# Side-chain swaps in a minibinder against a YkgJ family protein

The target was a YkgJ family cysteine cluster protein from Myxococcia.

Target sequence: MNKTGMAEAQRTQHYTTLLGKIDDLSSRQHETFGEEIRCQKGCDSCCRPPDSLFLIEVEALQKGLRGLHEDARVLVKQQLEAYKTNAREMCPMLHEGGCMVYEARPSICRTHGYAIFWREEEKLSWCPLNFTDVTPEKDDAFDIERLNQMLSLVTQLSWPGEEARRDLVEVIEEALGEAEGTEI

Starting binder sequence: MEETEDAKDFKEQVRRFKKLAKKLFDDDDDALEEFQRDTGWEKIEEEGGENPEFLYIIAKALIEYAFAVN

Modelled complex:
């Protein structure tokens, strides 16, 4: 732990604020576009996990993973092994159409189905189930670069000198390979 | 040599703050300067990165600005 890093309470507050901004954006898209947006809890059409996560996202996800009941932990471990060997394409934390760590989802899982503007590519993206009759414009979309910049900022302030992102597989293995305060 | 690793990390964080803030203010130097004064940004630079409370305040203000309607 870096002694010059931002305290846990402070970084958690920033992350909660960022998640709130994501919710505000998705809510505005729902208000503007109504039935053009099919996203809701229980939809898994775009549930493929990111390759890596910002450390602030890792912290929240690992807390959710460590809170899983034993049967869910075993299932995630099994699905992760299948994912690692390409026998499973979908997220290791997905079960029967639902995310087992829904409240701990990283940012991309909360935004991927909605209209997103990719500034470097100057392109829009959205889930194919959405916007079938109406096409969103740049001003309707979430600026993913800005969100990533803020996540990176909170991460770098919280863990100065550390790599900003970690591999998803390693993150899951670390969280589920440790008993609460003991090792095998 | 020049600086400790902690001081270098803080300077890079401040540089990233400045770059992001400049982009968010659409290169309006007067607005950026006002933001810097109101948030105490100069104290962060003078202290060399040893005060995480100032970084917290600046980060909070920048996050709120990044998603404001402006």
């Amino acid at each position: 732990m870096n002694k010059t890093g931002m305290a846990e309470a402070q970084r958690t507050q920033h992350y909660t604020t960022l998640l709130g901004k994501i919710d505000d954006l998705s809510s505005r898209q729902h208000e503007t576009f109504g039935e053009e947006i099919r996203c809701q809890k229980g939809c898994d059409s775009c549930c493929r996990p990111p390759d890596s996560l910002f450390l602030i996202e890792v912290e929240a996800l690992q807390k959710g993973l460590r809170g899983l009941h034993e049967d869910a932990r075993v299932l995630v471990k099994q699905q992760l092994e299948a994912y690692k060997t390409n026998a499973r394409e979908m997220c290791p934390m997905l079960h029967e159409g639902g995310c087992m760590v829904y409240e701990a989802r990283p940012s991309i899982c909360r935004t991927h189905g909605y209209a997103i503007f990719w500034r470097e590519e100057e392109k829009l993206s959205w889930c194919p189930l959405n916007f079938t009759d109406v096409t969103p414009e740049k001003d309707d979309a979430f600026d993913i670069e800005r969100l990533n910049q803020m996540l990176s900022l909170v991460t770098q302030l919280s863990w100065p000198g550390e790599e900003a992102r970690r591999d998803l597989v390693e993150v899951i293995e670390e969280a589920l390979g440790e008993a609460e305060g003991t090792e095998i | 040599m020049e600086e400790t690793e902690d001081a270098k990390d803080f300077k890079e964080q401040v540089r990233r703050f400045k770059k992001l803030a400049k982009k968010l203010f659409d290169d309006d130097d007067d607005a950026l300067e006002e933001f810097q004064r109101d948030t105490g940004w100069e104290k962060i630079e003078e202290e060399g990165g040893e005060n995480p409370e100032f970084l917290y305040i600046i980060a909070k203000a920048l996050i709120e600005y990044a998603f404001a309607v402006n």

Binding was never measured; all structures and outcomes here are computed predictions.

## Helix 4 and the opposing target helices

Round 1 changed the binder's aspartate 9 to leucine, lysine 23 to threonine and isoleucine 63 to glutamine. Asp9 had no stable partner, Lys23 grazed target Glu145 and Gln149, and Ile63 lay against target His14, Leu18 and Met150. Predicted binding by the variant trailed that of the starting design, which was retained. No reliable placement on the target emerged. A polar amide may have suited the largely nonpolar surroundings of Ile63 poorly, but that swap was not isolated.

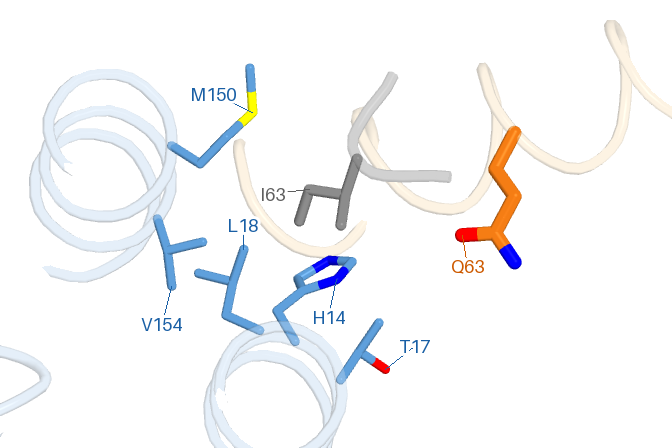
Isoleucine 63 to glutamine, overlaid on the earlier pose, with the old side chain gray, the new one orange and target His14, Thr17, Leu18, Met150 and Val154 blue. In every panel, a dashed line is a polar contact in that particular model; the text counts only contacts that most of the models share.

Round 2 changed binder glutamate 64, which formed a salt bridge with target Lys21, to glutamine. With this swap, binding was expected to be comparable, and the starting design stayed. Gln64 held no lasting contact, suggesting that the bridge contributed little, as is common when water competes for charged groups.

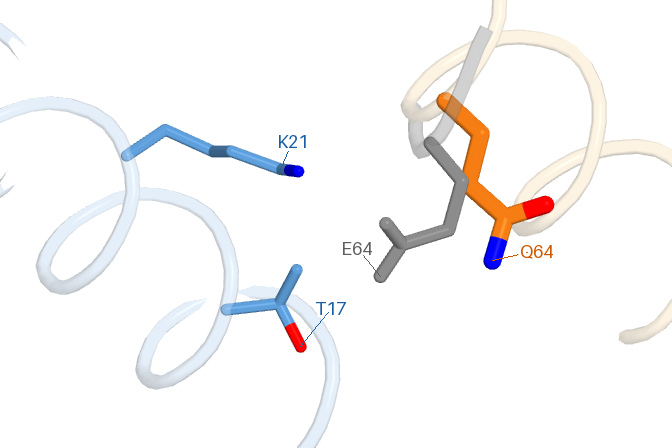
Glutamate 64 to glutamine, beside target Thr17 and Lys21.

Round 3 changed binder alanine 66 to tryptophan. The alanine touched target Arg146 and Met150 and made a backbone hydrogen bond to that arginine. Carrying tryptophan, the binder formed a weaker predicted interaction than the starting design, and the swap was dropped. The variant could not be positioned with confidence, perhaps because the indole ring was too bulky for the site.

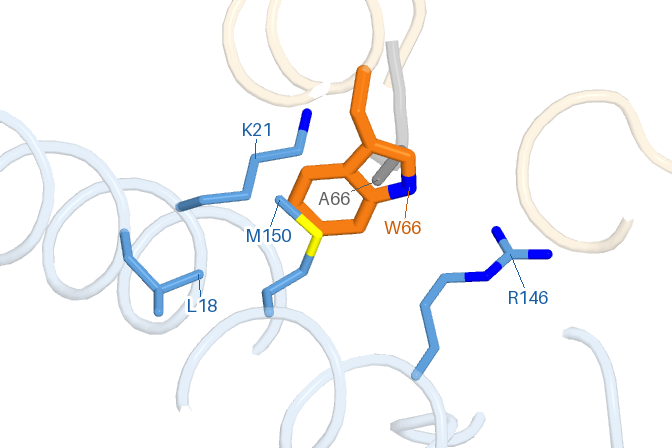
Alanine 66 to tryptophan, among target Leu18, Lys21, Arg146 and Met150.

## Helices 1 and 4 along the target's Arg146 to Pro160 stretch

Round 4 changed glutamine 13 to leucine, arginine 16 to isoleucine and leucine 24 to isoleucine, all in binder helix 1. Gln13 had rested on target Leu157, Arg16 on target Gln156, and Leu24 on target Arg146 and Met150. The modelled complex was tighter than the starting one, making this the best design so far.

Leu13 and Ile16 kept their predecessors' partners, and both also reached target Pro160. Ile24 lay against target Gln149 and Met150, while binder Ala59 lost its packing with target His14. Nonpolar coverage of the target's Leu157 and Pro160 plausibly helped, although no single swap could be credited.

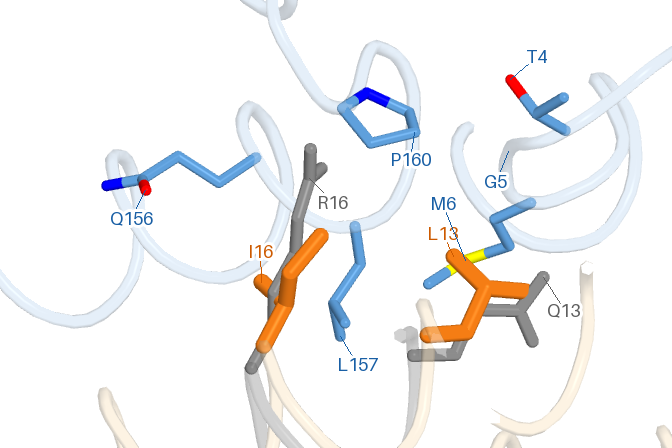
Glutamine 13 to leucine and arginine 16 to isoleucine, with the old binder overlaid on the new pose, near target Gln156, Leu157 and Pro160.

Round 5 changed the binder's isoleucine 24 to tyrosine, leucine 62 to alanine and isoleucine 63 to tyrosine. Ile24 had contacted target Gln149 and Met150, Leu62 had brushed target Met150 and Leu153, and Ile63 had covered target His14, Leu18 and Met150. The predicted consequence was greatly weakened binding, and none of the swaps was kept. No dependable bound arrangement was found. Crowding by the rings, loss of the leucine's bulk or both could have been responsible.

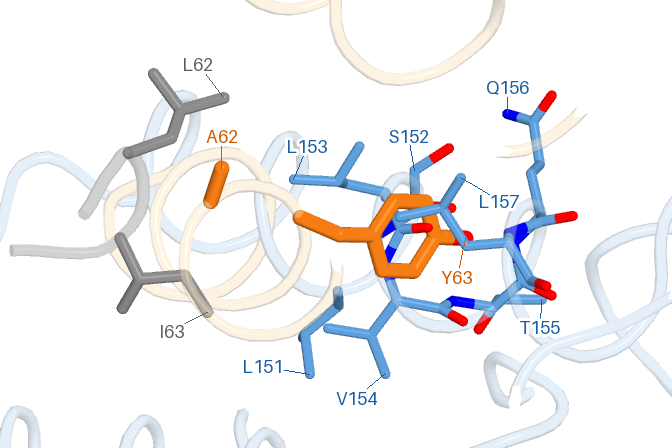
Isoleucine 63 to tyrosine and leucine 62 to alanine, overlaid on the earlier pose, beside target residues Leu151 through Leu157.

Round 6 changed binder leucine 20, then lying against target Leu153 and Gln156, to glutamate. The prediction was an improvement on the best design so far, and Glu20 was carried forward. It kept both contacts and added a hydrogen bond to target Gln156. Elsewhere, binder Ile24 gained a backbone hydrogen bond to target Arg146, and binder Ile63 lost contact with target Met150. Glutamate may have suited this mixed surface because its methylene groups can pack while its carboxylate meets an amide or water.

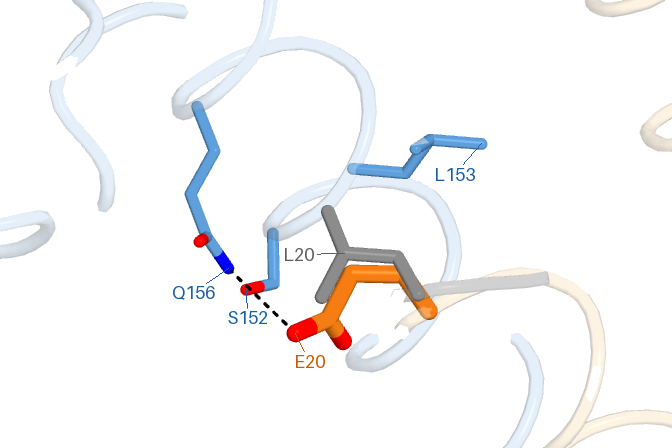
Leucine 20 to glutamate, next to target Ser152, Leu153 and Gln156.

## The middle of helix 4

Round 7 changed binder leucine 62 to alanine on its own. By then the leucine was packed against target Met150. Predicted binding fell far behind that of the best design so far, so Leu62 stayed.

Ala62 only skimmed target Leu153, and binder Phe67 lost target Leu147. New contacts from binder Glu20 to target Ser152 and from binder Lys23 to target Gln149 did not compensate. The leucine probably filled space beside the methionine and may also have braced the binder's helices. Its removal could likewise explain much of round 5.

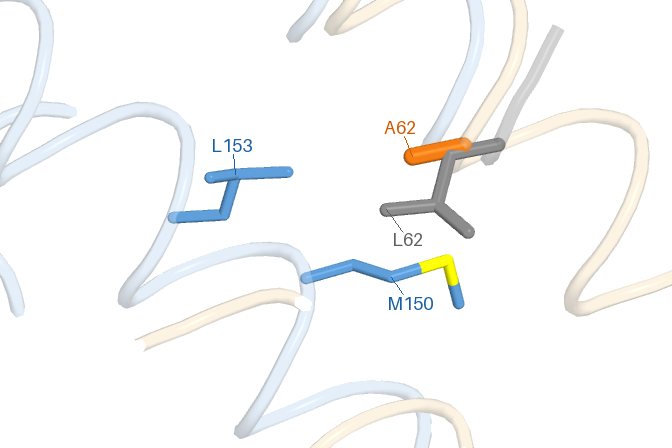
Leucine 62 to alanine, facing target Met150 and Leu153.

Round 8 changed binder alanine 59, which only just reached target His14 and Leu157, to valine. With this swap, binding was expected to be far better, and the variant became the best design so far. Val59 packed against target His14, its added methyl groups presumably closing a gap beside the ring. Binder Phe17 lost contact with target Leu157, and binder Glu20 lost its hydrogen bond to target Gln156, so neither interaction appeared essential.

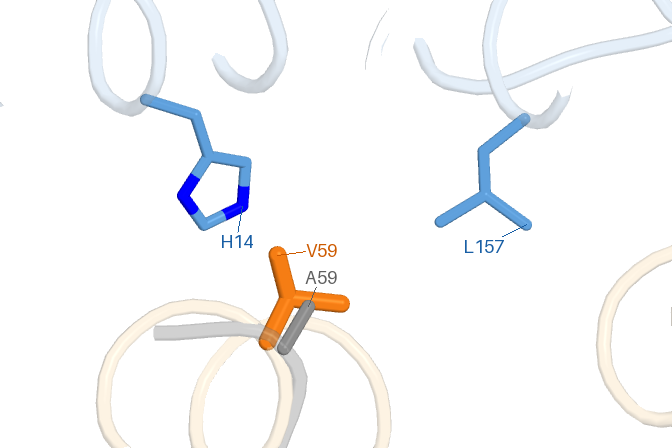
Alanine 59 to valine, near target His14 and Leu157.

## The interface rim and the loop after helix 1

Round 9 changed binder leucine 13 to lysine. The leucine had nestled among target Gly5, Leu157 and Pro160. Carrying lysine, the binder formed a weaker computed interaction than the best design so far, and Leu13 was retained.

Lys13 kept only target Leu157. Polar contacts appeared elsewhere, including a salt bridge from binder Asp6 to target Lys3, while others vanished, including the bridge from binder Asp26 to target Arg119. Together with round 4, this suggested that position 13 favored a nonpolar side chain.

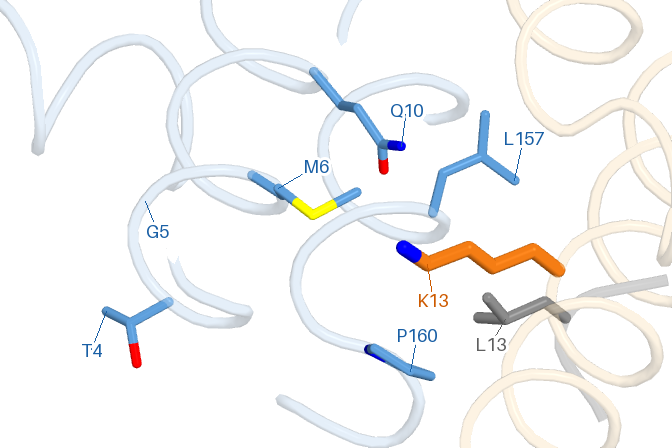
Leucine 13 to lysine, with target residues including Gly5, Leu157 and Pro160.

Round 10 changed the binder's aspartate 26 to proline, tyrosine 56 to glutamate and phenylalanine 67 to tyrosine. Asp26, in the loop, had formed salt bridges with target Arg119 and Arg146. Tyr56 had touched target Met6 and Gln10, and Phe67 had sat among target Leu18, Lys21, Phe142 and Leu147. The modelled complex was much less tight than that of the best design so far, and the swaps were discarded.

The binder shifted, none of the new residues held a persistent contact, and binder Leu62 left target Met150. Lost charge pairing, lost ring packing and a hydroxyl in a mostly nonpolar site were all plausible causes, but they could not be separated.

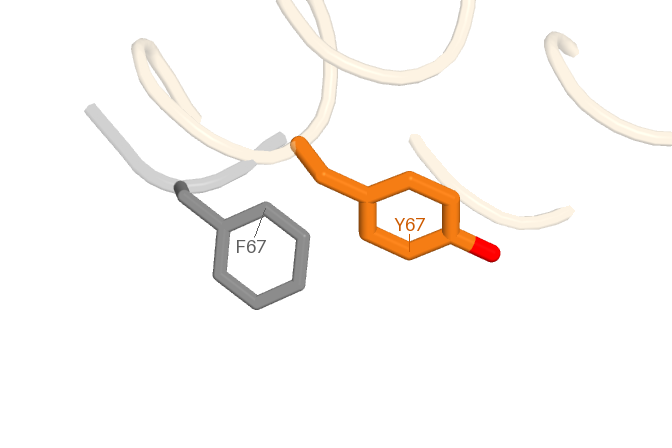
Phenylalanine 67 to tyrosine, with the old binder overlaid on the new pose and no target residue near enough to draw.

Round 11 changed binder tyrosine 56, which leaned on target Met6 and Gln10, to histidine. The predicted consequence was preserved binding, and Tyr56 stayed. His56 touched only Gln10 on the target, suggesting that a smaller ring sufficed and that the methionine contact was dispensable.

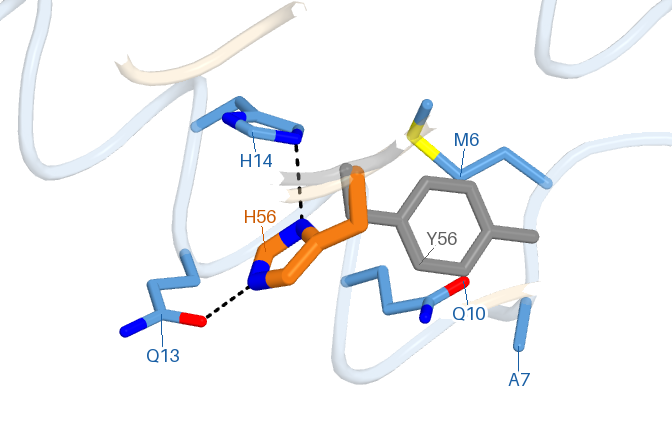
Tyrosine 56 to histidine, alongside target Met6, Ala7, Gln10, Gln13 and His14.

Round 12 changed binder glutamate 12, which had no consistent target partner, to lysine. The prediction showed essentially no change from the best design so far, and the swap was not adopted. Lys12 reached target Pro160, but a flexible side chain probably added little where binder Leu13 and Ile16 already touched that proline.

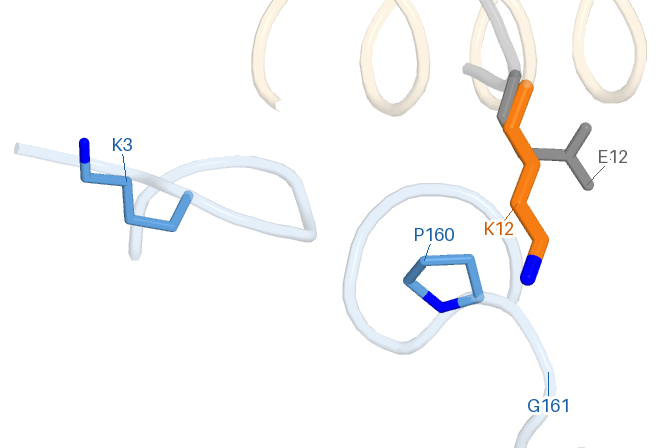
Glutamate 12 to lysine, near target Lys3, Pro160 and Gly161.

## Around the target's Arg146 and Met150

Round 13 changed binder isoleucine 24 to valine. The isoleucine had contacted target Arg146, Gln149 and Met150, with a backbone hydrogen bond to the arginine. Predicted binding resembled that of the best design so far, which kept Ile24. Val24 retained only the packing and hydrogen bond with target Arg146, so the longer reach of isoleucine seemed to matter little.

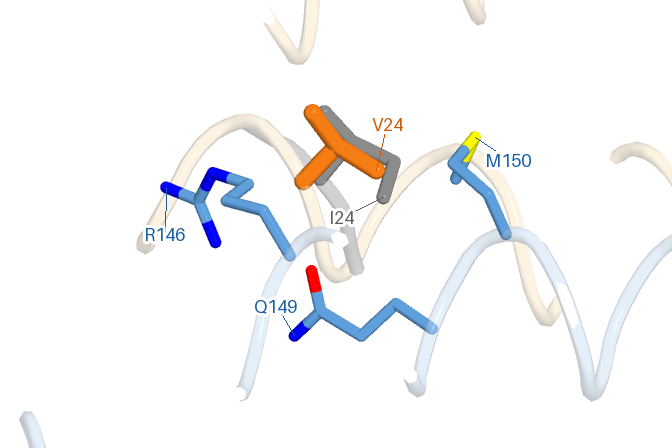
Isoleucine 24 to valine, beside target Arg146, Gln149 and Met150.

Round 14 changed the binder's phenylalanine 17 to isoleucine, aspartate 26 to asparagine and isoleucine 63 to valine. Phe17 had touched target Leu153, Asp26 had paired with target Arg119 and Arg146, and Ile63 had rested on target His14, Leu18 and Met150. Carrying these swaps, the binder formed a far weaker predicted interaction than the best design so far, and they were dropped.

Ile17 met target Leu157 instead, Asn26 had no stable partner, and Val63 kept target Leu18 and Met150 but lost His14. Binder Ile16 and Glu20 lost target Pro160 and Gln156, respectively, while binder Tyr56 gained a hydrogen bond to target Gln13. Losing the loop's charge, as in round 10, may have contributed, as may either smaller nonpolar side chain.

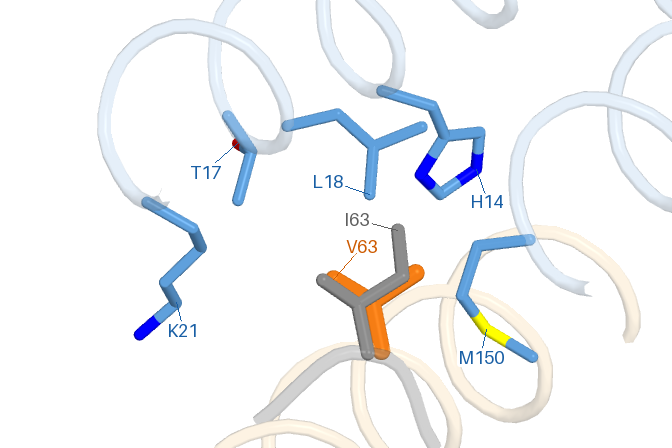
Isoleucine 63 to valine, among target His14, Thr17, Leu18, Lys21 and Met150.

Round 15 changed the binder's glycine 49 to lysine and alanine 66 to valine. Gly49, in helix 3, had no lasting target contact, whereas Ala66 touched target Met150 and made a backbone hydrogen bond to target Arg146. The modelled complex was tighter than that of the best design so far, and both swaps were kept.

Val66 packed against both target residues without the hydrogen bond, Lys49 found no stable partner, and binder Phe17 lost target Leu153. Valine may have filled a space too small for tryptophan, but replacing glycine could also have steadied helix 3, and neither swap was tested alone.

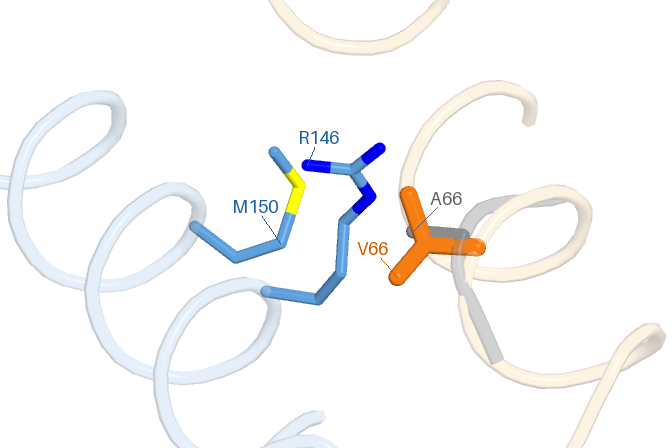
Alanine 66 to valine, beside target Arg146 and Met150.

## The whole interface

The round 15 variant was the best overall, with far better predicted binding than the start. It carried Leu13, Ile16, Glu20, Ile24, Lys49, Val59 and Val66 in place of the original residues.

Final binder sequence: MEETEDAKDFKELVRIFKKEAKKIFDDDDDALEEFQRDTGWEKIEEEGKENPEFLYIIVKALIEYVFAVN

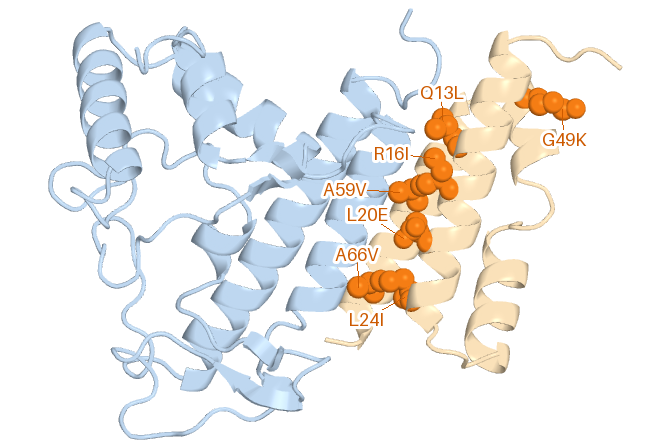
The final complex, with the target pale blue, the binder pale orange and side chains that differ from the start as orange spheres.

The predictions favored a binder with closely fitted nonpolar side chains on helices 1 and 4. Single swaps gave the clearest support to Val59 against target His14, Leu62 against target Met150, and Leu13 against target Gly5, Leu157 and Pro160. They also favored glutamate over leucine at binder position 20, beside target Leu153 and Gln156. Combined swaps gave less direct support to branched aliphatic residues at binder positions 16, 63 and 66, to Phe67 against target Leu18 and Leu147, and to an acidic Asp26 near target Arg146. Binder positions 12, 24, 56 and 64 tolerated lysine, valine, histidine and glutamine, respectively.

The predictions disfavored a binder with lysine at 13, alanine at 59 or 62, or tryptophan at 66. Less certainly, they argued against removing the charge at 26 or replacing Ile63 or Phe67.